Student: One lysine on the target's helical face meets two acidic side chains of the starting nanobody. What are these proteins?

Tutor: The target is a NIL domain-containing protein from Bacteroidota, possibly just one domain of it. Every structure and binding outcome here comes from prediction, not measurement.

Student: So we have the target: MKLNLLSCDAQRPDRRAIANCIVAISSNISESLSNELTGILLEGDAVEIEIEDKDTASALRALRKLDIDYEIIE

And the starting nanobody: QVQLVESGGGSVQAGGSLRLSCAASGKTLDDLLIGWFRQAPGKEREGVAALIGILGKAYYADSVKGRFTVSLDNAKNTVYLQMNSLKPEDTALYYCAAADNEFGNPDEPEDYDYWGQGTQVTVSA

Structure prediction before any mutation:
């Protein structure tokens, strides 16, 4: 499943937690790449990730808990 | 407040199995990062396994991959560490830990907010 992460609406975004979440839910994103993507997301630009097809509902709940807006692509 | 109570430690011969339990109160474990740590005499505390409660995703130290399994029983609010094919080098005091920040670093002890008392595991040759 591919997601477009649009924004983080948290009042005080937790950059490390967001980066760790992206690594945890993604199928092939390294810690280094996730840190970079988190920075892009928090600057207000969208980032695309691919998540593991297994247990996608839990991945989407985790993103919402961090106040990350997303859209499903494909 | 979260309280963690460990059990299941003991003595076994090499090649044996043990299952550690960590019962939690105060918060549901599926809202927490749960970690198992161990410390042998004269060594630093090291991460053994972790579970991101909301995702059910487990992490393992290389030294235990394929031998240890972490699992969560939501009904009992209890996390287990199933330890198979035990070796003398697995001898240590094992700790259960939990963190409110579910996406903290799973093998960093400083990221964990709550700690159990520890349960001894001894593996004889």
């Amino acid at each position: 499943m591919k997601l477009n992460l649009l924004s983080c609406d948290a009042q005080r975004p937790d950059r490390r937690a967001i980066a760790n979440c992206i690594v945890a839910i993604s199928s092939n994103i390294s810690e280094s790449l996730s840190n970079e993507l988190t920075g892009i997301l928090l600057e207000g630009d969208a980032v695309e990730i691919e998540i593991e097809d297994k247990d996608t509902a839990s991945a989407l709940r985790a993103l919402r808990k961090l106040d990350i807006d997303y859209e499903i692509i494909e | 407040q979260v309280q963690l109570v460990e059990s299941g430690g003991g003595s076994v011969q090499a090649g044996g199995s043990l299952r550690l339990s960590c019962a939690a109160s105060g918060k549901t474990l599926d809202d927490l990062l749960i970690g198992w740590f161990r410390q042998a005499p004269g060594k630093e505390r090291e991460g053994v396994a972790a579970l991101i409660g909301i995702l059910g995703k487990a992490y393992y130290a290389d030294s235990v991959k394929g031998r240890f399994t972490v699992s969560l029983d939501n009904a009992k609010n209890t996390v287990y560490l199933q330890m198979n094919s035990l070796k003398p080098e697995d001898t240590a005091l094992y700790y259960c830990a939990a963190a409110d920040n579910e996406f903290g670093n799973p093998d960093e002890p400083e990221d964990y907010d709550y700690w159990g008392q520890g349960t001894q595991v001894t593996v004889s040759a």

Tutor: Yes, each numbered sequentially, without antibody numbering. That lysine is K65. Each trial is compared with the parent sequence, the best design so far.

Student: Take D31S/F103N. Binder D31 forms a salt bridge with K65. F103, in CDR3, lies against target A17, N20, C21, A62 and L66, its backbone hydrogen-bonding to N20. Does binding stay intact?

Tutor: No, predicted binding is impaired, and no reliable pose emerges. A charge and a large nonpolar contact disappear together, so either could be responsible.

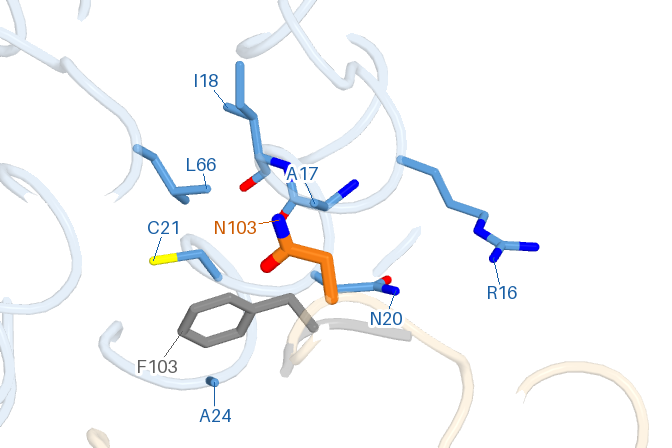
F103N laid onto the parent's pose near target A17, N20, C21 and L66, with the old side chain gray, the new one orange and target residues blue. Only one of the repeated predictions is pictured each time, with dashes for its possible hydrogen bonds; only those that persist from model to model count as bonds in the text.

Student: In CDR3, E102 rests against K65 and pairs with its charge, while D111 pairs with target R16. After E102D/D111E, how well does the nanobody bind?

Tutor: Probably far better, and this becomes the parent sequence. Both salt bridges persist, and binder D31 gains a backbone hydrogen bond to K65. The new lengths may place the charges better, though neither substitution can be credited alone.

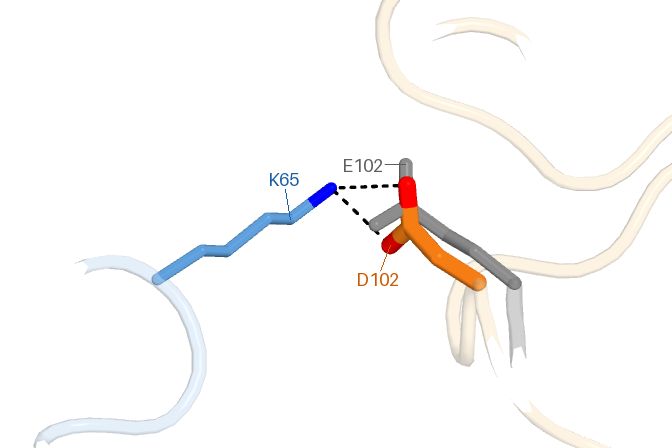
E102D beside target K65.

Student: Binder N105 only grazes target R16 and N20. True or false: N105Y strengthens binding.

Tutor: True, predicted binding improves, and Y105 is carried forward. It packs against R16, plausibly because an aromatic ring offers arginine a broad face to lie on.

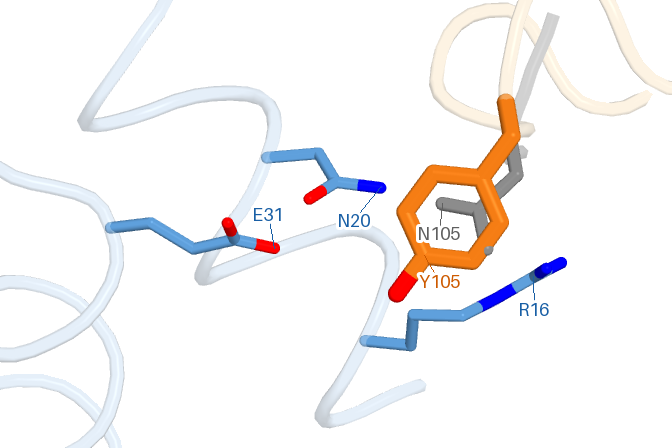
N105Y with target R16, N20 and E31.

Student: I54, in CDR2, contacts target R61, A62 and K65, with a backbone hydrogen bond to R61. Which binds more strongly, I54Y or the parent?

Tutor: The parent, by a wide predicted margin. The variant has no dependable pose; tyrosine may be too bulky against this helix.

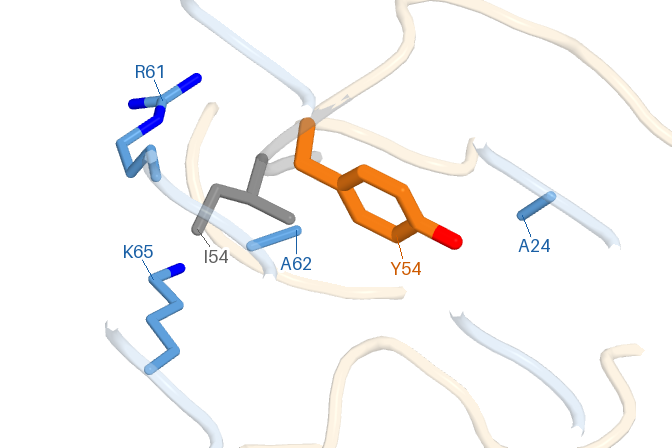
I54Y with target R61, A62 and K65.

Student: Binder D102 leans on K65 and forms a salt bridge with it. Would you estimate that D102T strengthens, weakens or preserves binding?

Tutor: Weakens it greatly, by this estimate. Threonine hardly reaches K65, and D31 loses its bridge too. New contacts, binder D30 with target R61 and binder L55 with target A24, do not compensate. The charge at 102 seems to organize the pairing around the lysine.

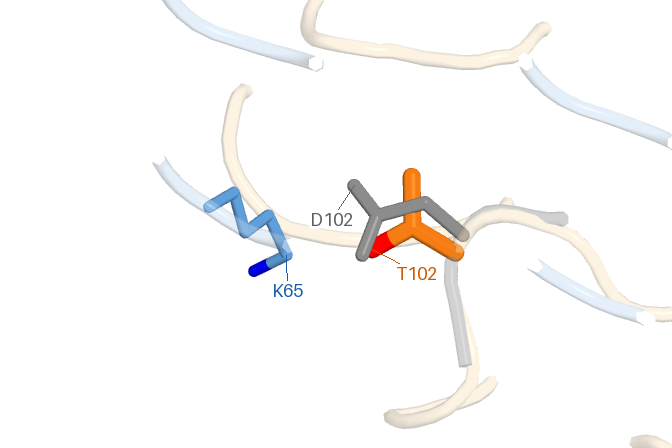
D102T beside target K65.

Student: Binder Y105 lies against R16. Is Y105F predicted to improve on the parent?

Tutor: No, it is a step backward. Phenylalanine still packs against R16. The missing hydroxyl presumably matters, but the contacts do not show how.

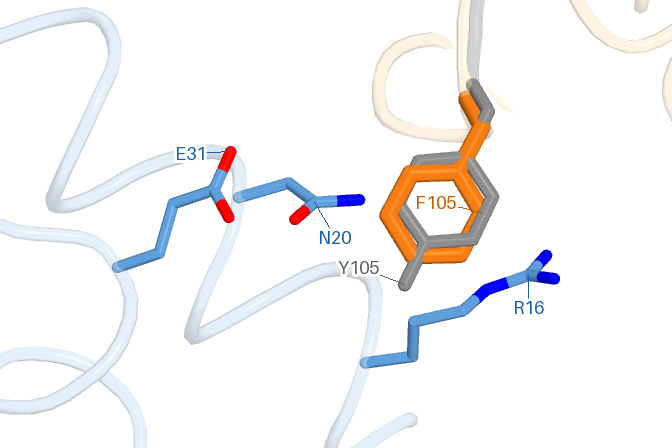
Y105F with target R16, N20 and E31.

Student: K57, in CDR2, hydrogen-bonds to the backbone of target A24. Does K57R leave binding intact?

Tutor: No, modelled binding is impaired. Arginine keeps both the charge and the hydrogen bond, so the contacts leave this unexplained.

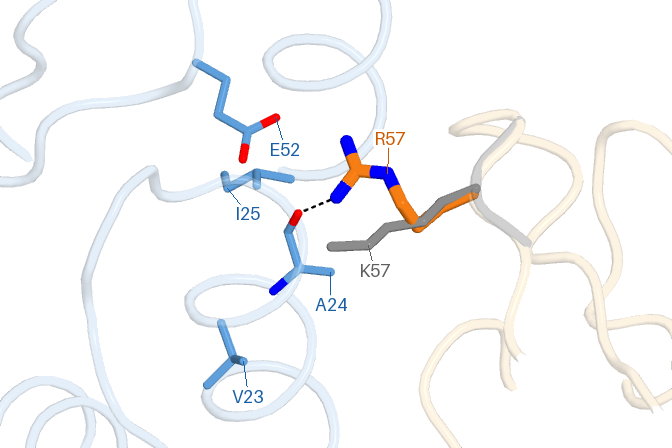
K57R with target V23, A24, I25 and E52.

Student: Binder N101 hydrogen-bonds to target D14, in a loop, and Y105 covers R16. How well does N101L/Y105P bind?

Tutor: Probably far less well. Neither new residue keeps a steady contact. The D102 and E111 salt bridges vanish, as does D31's backbone hydrogen bond. Leucine's side chain cannot hydrogen-bond and proline restricts the backbone, so either might unsettle CDR3.

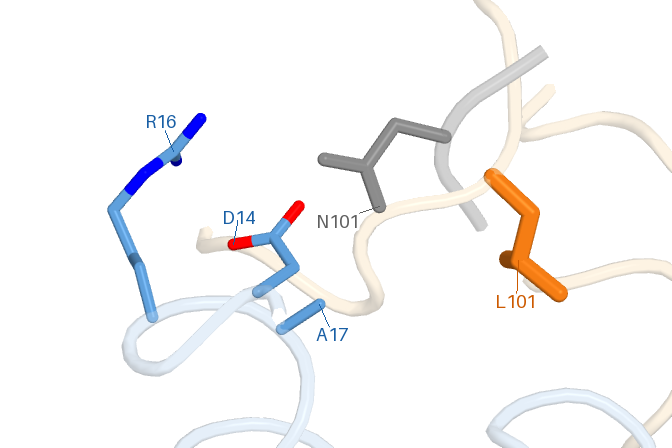
N101L with target D14, R16 and A17.

Student: True or false: Y105T, replacing the ring that lies on R16, strengthens binding.

Tutor: False; predicted binding weakens. Threonine hydrogen-bonds to R16, but that apparently cannot replace the packing. With the phenylalanine result, this suggests that ring and hydroxyl both contribute.

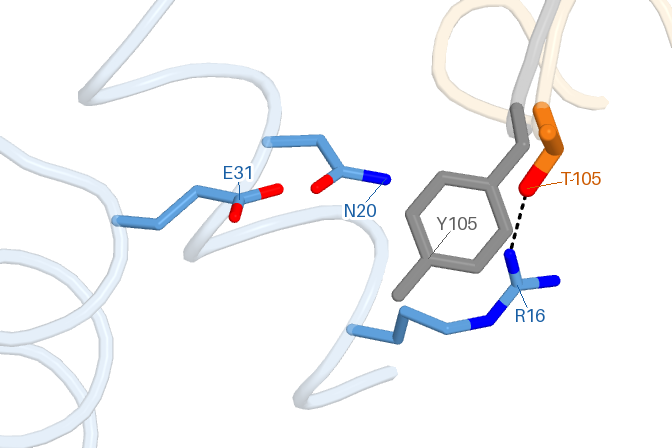
Y105T with target R16, N20 and E31.

Student: Binder D31 holds K65 by charge and backbone, and F103 spans the patch from A17 to L66. How does D31Q/F103L rank against the parent?

Tutor: The parent is predicted to bind far more strongly, and the variant finds no convincing pose. Leucine may underfill the patch, but glutamine also removes a charge, so the cause remains open.

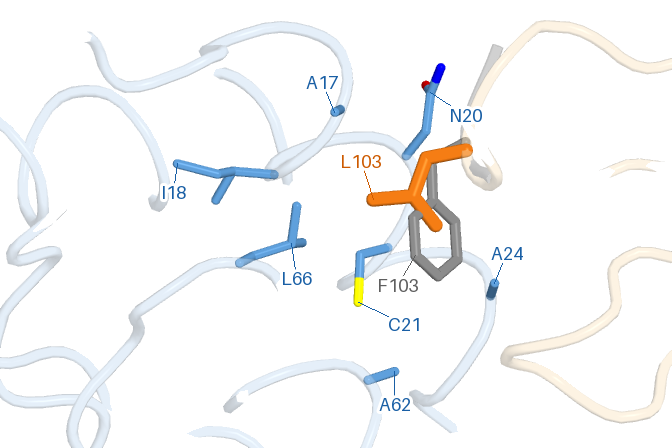
F103L laid onto the parent's pose near target A17, N20, C21, A62 and L66.

Student: In CDR2, L55 packs against target I25 and S58, while Y59 just brushes A24. What is your estimate for L55S/Y59H?

Tutor: Much weaker binding, by this estimate, with no trustworthy pose. Small, polar serine would cover I25 poorly, although histidine could share the blame.

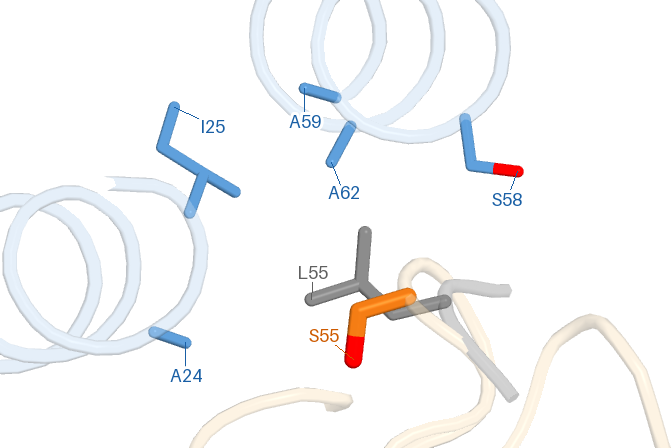
L55S laid onto the parent's pose near target A24, I25 and S58.

Student: L55F/G104A changes that same leucine on I25 and S58, plus a CDR3 glycine that skims R16 and N20. Is it a predicted improvement?

Tutor: No, a large step backward, without a settled pose. The ring may crowd I25, or alanine may strain the loop; this trial cannot separate them.

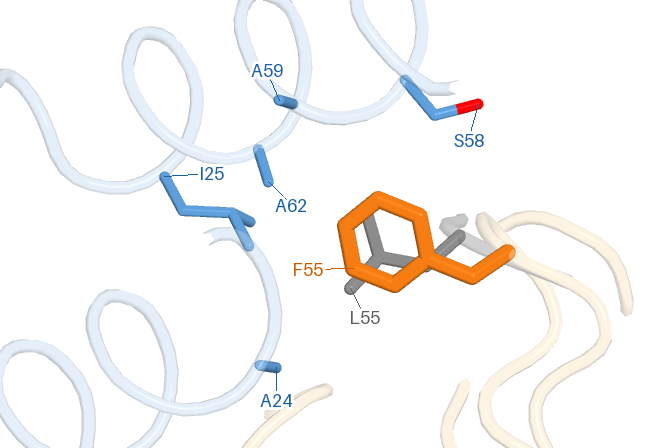
L55F with target A24, I25 and S58.

Student: Binder I52 makes only slight contact with target A24. Does I52P leave binding intact?

Tutor: No, predicted binding suffers badly, and the pose is uncertain. So slight a contact hardly explains that. Proline may distort CDR2, which positions I54, L55 and K57.

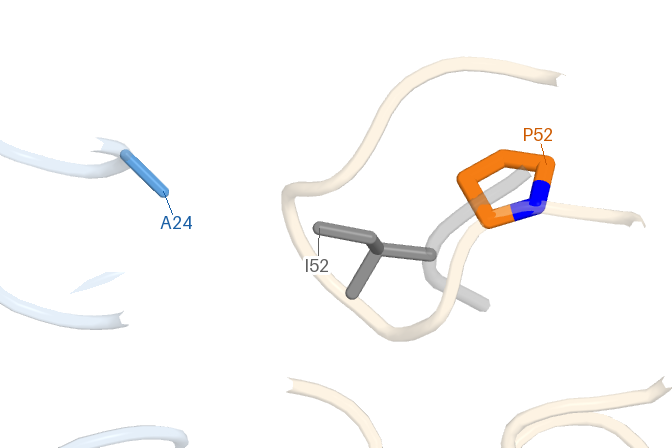
I52P beside target A24.

Student: Binder I54 sits against R61, A62 and K65, and F103 against its largely nonpolar patch. After I54G/F103K, how well does it bind?

Tutor: Probably far less well, with no credible pose. Glycine removes a packing side chain, and lysine brings charge to a greasy surface. Either could be costly.

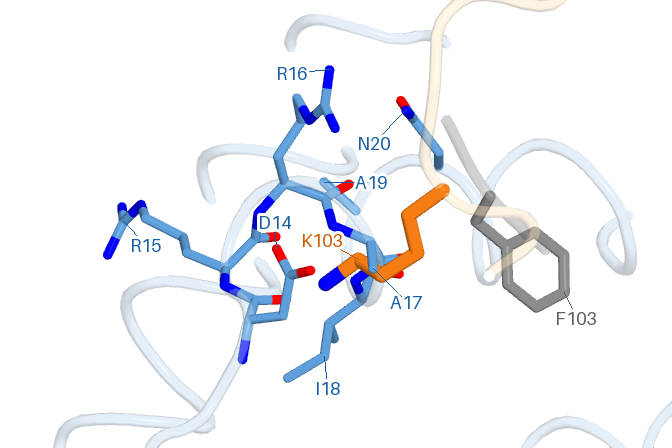
F103K laid onto the parent's pose near target R16, A17 and N20.

Student: True or false: F103H alone, changing the ring against A17, N20, C21, A62 and L66, strengthens binding.

Tutor: False; computed binding gets much weaker, and no pose is well supported. This isolates position 103. A smaller, more polar ring apparently cannot stand in for phenylalanine.

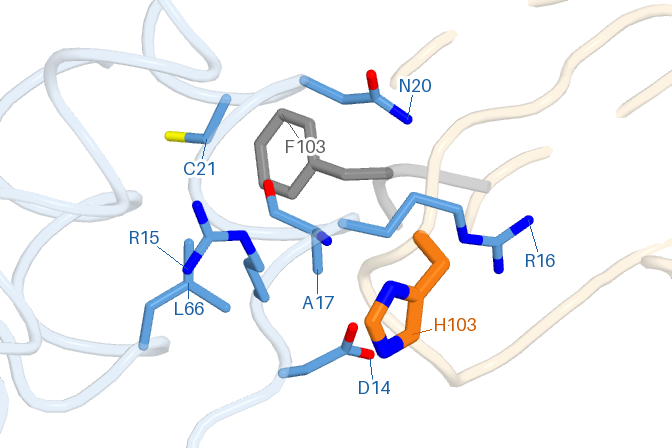
F103H laid onto the parent's pose near target A17, N20, C21 and L66.

Student: Binder G104 scarcely contacts R16 and N20. Which binds more strongly, G104N or the parent?

Tutor: The variant appears stronger in the prediction and becomes the parent sequence. Asparagine adds a hydrogen bond to R16, the likely source of the gain. It also shows that glycine is not required here.

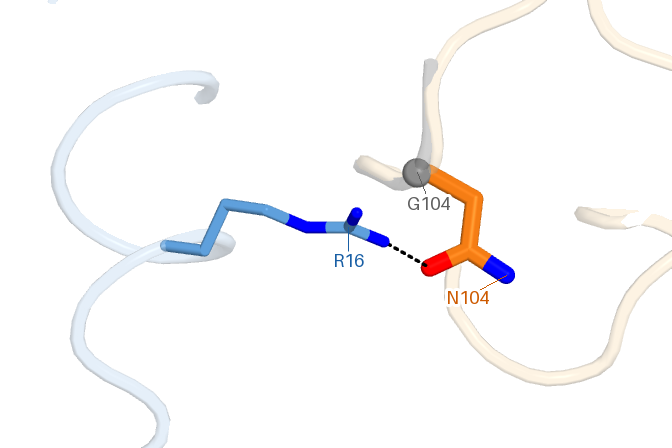
G104N beside target R16.

Student: Which design comes out best overall?

Tutor: The one carrying E102D/G104N/N105Y/D111E. It has a confidently modelled interface and is predicted to bind far better than the start.

Its sequence is: QVQLVESGGGSVQAGGSLRLSCAASGKTLDDLLIGWFRQAPGKEREGVAALIGILGKAYYADSVKGRFTVSLDNAKNTVYLQMNSLKPEDTALYYCAAADNDFNYPDEPEEYDYWGQGTQVTVSA

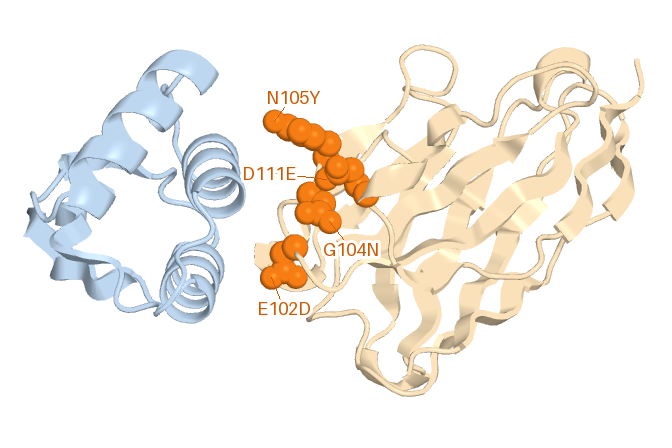
The final complex, with the target pale blue, the binder pale orange and side chains that differ from the start as orange spheres.

Student: So what does this target want from a binder?

Tutor: The predictions favor a nonpolar center flanked by charge pairs. Binder F103 covers target A17, N20, C21, A62 and L66. Aliphatic I54 and L55 extend that packing to R61, I25 and S58, though L55 is never tested alone.

Target K65 takes two acids, binder D31 and D102. Target R16 takes E111's charge, N104's hydrogen bond and Y105's ring. At the edges, binder N101 hydrogen-bonds to target D14, and K57 to the backbone of A24.

The predictions argue against a polar residue at 103, losing the acid at 102, tyrosine at 54 and proline at 52. Even the conservative K57R and Y105F fare worse in the model, so keeping a contact does not guarantee keeping its predicted strength.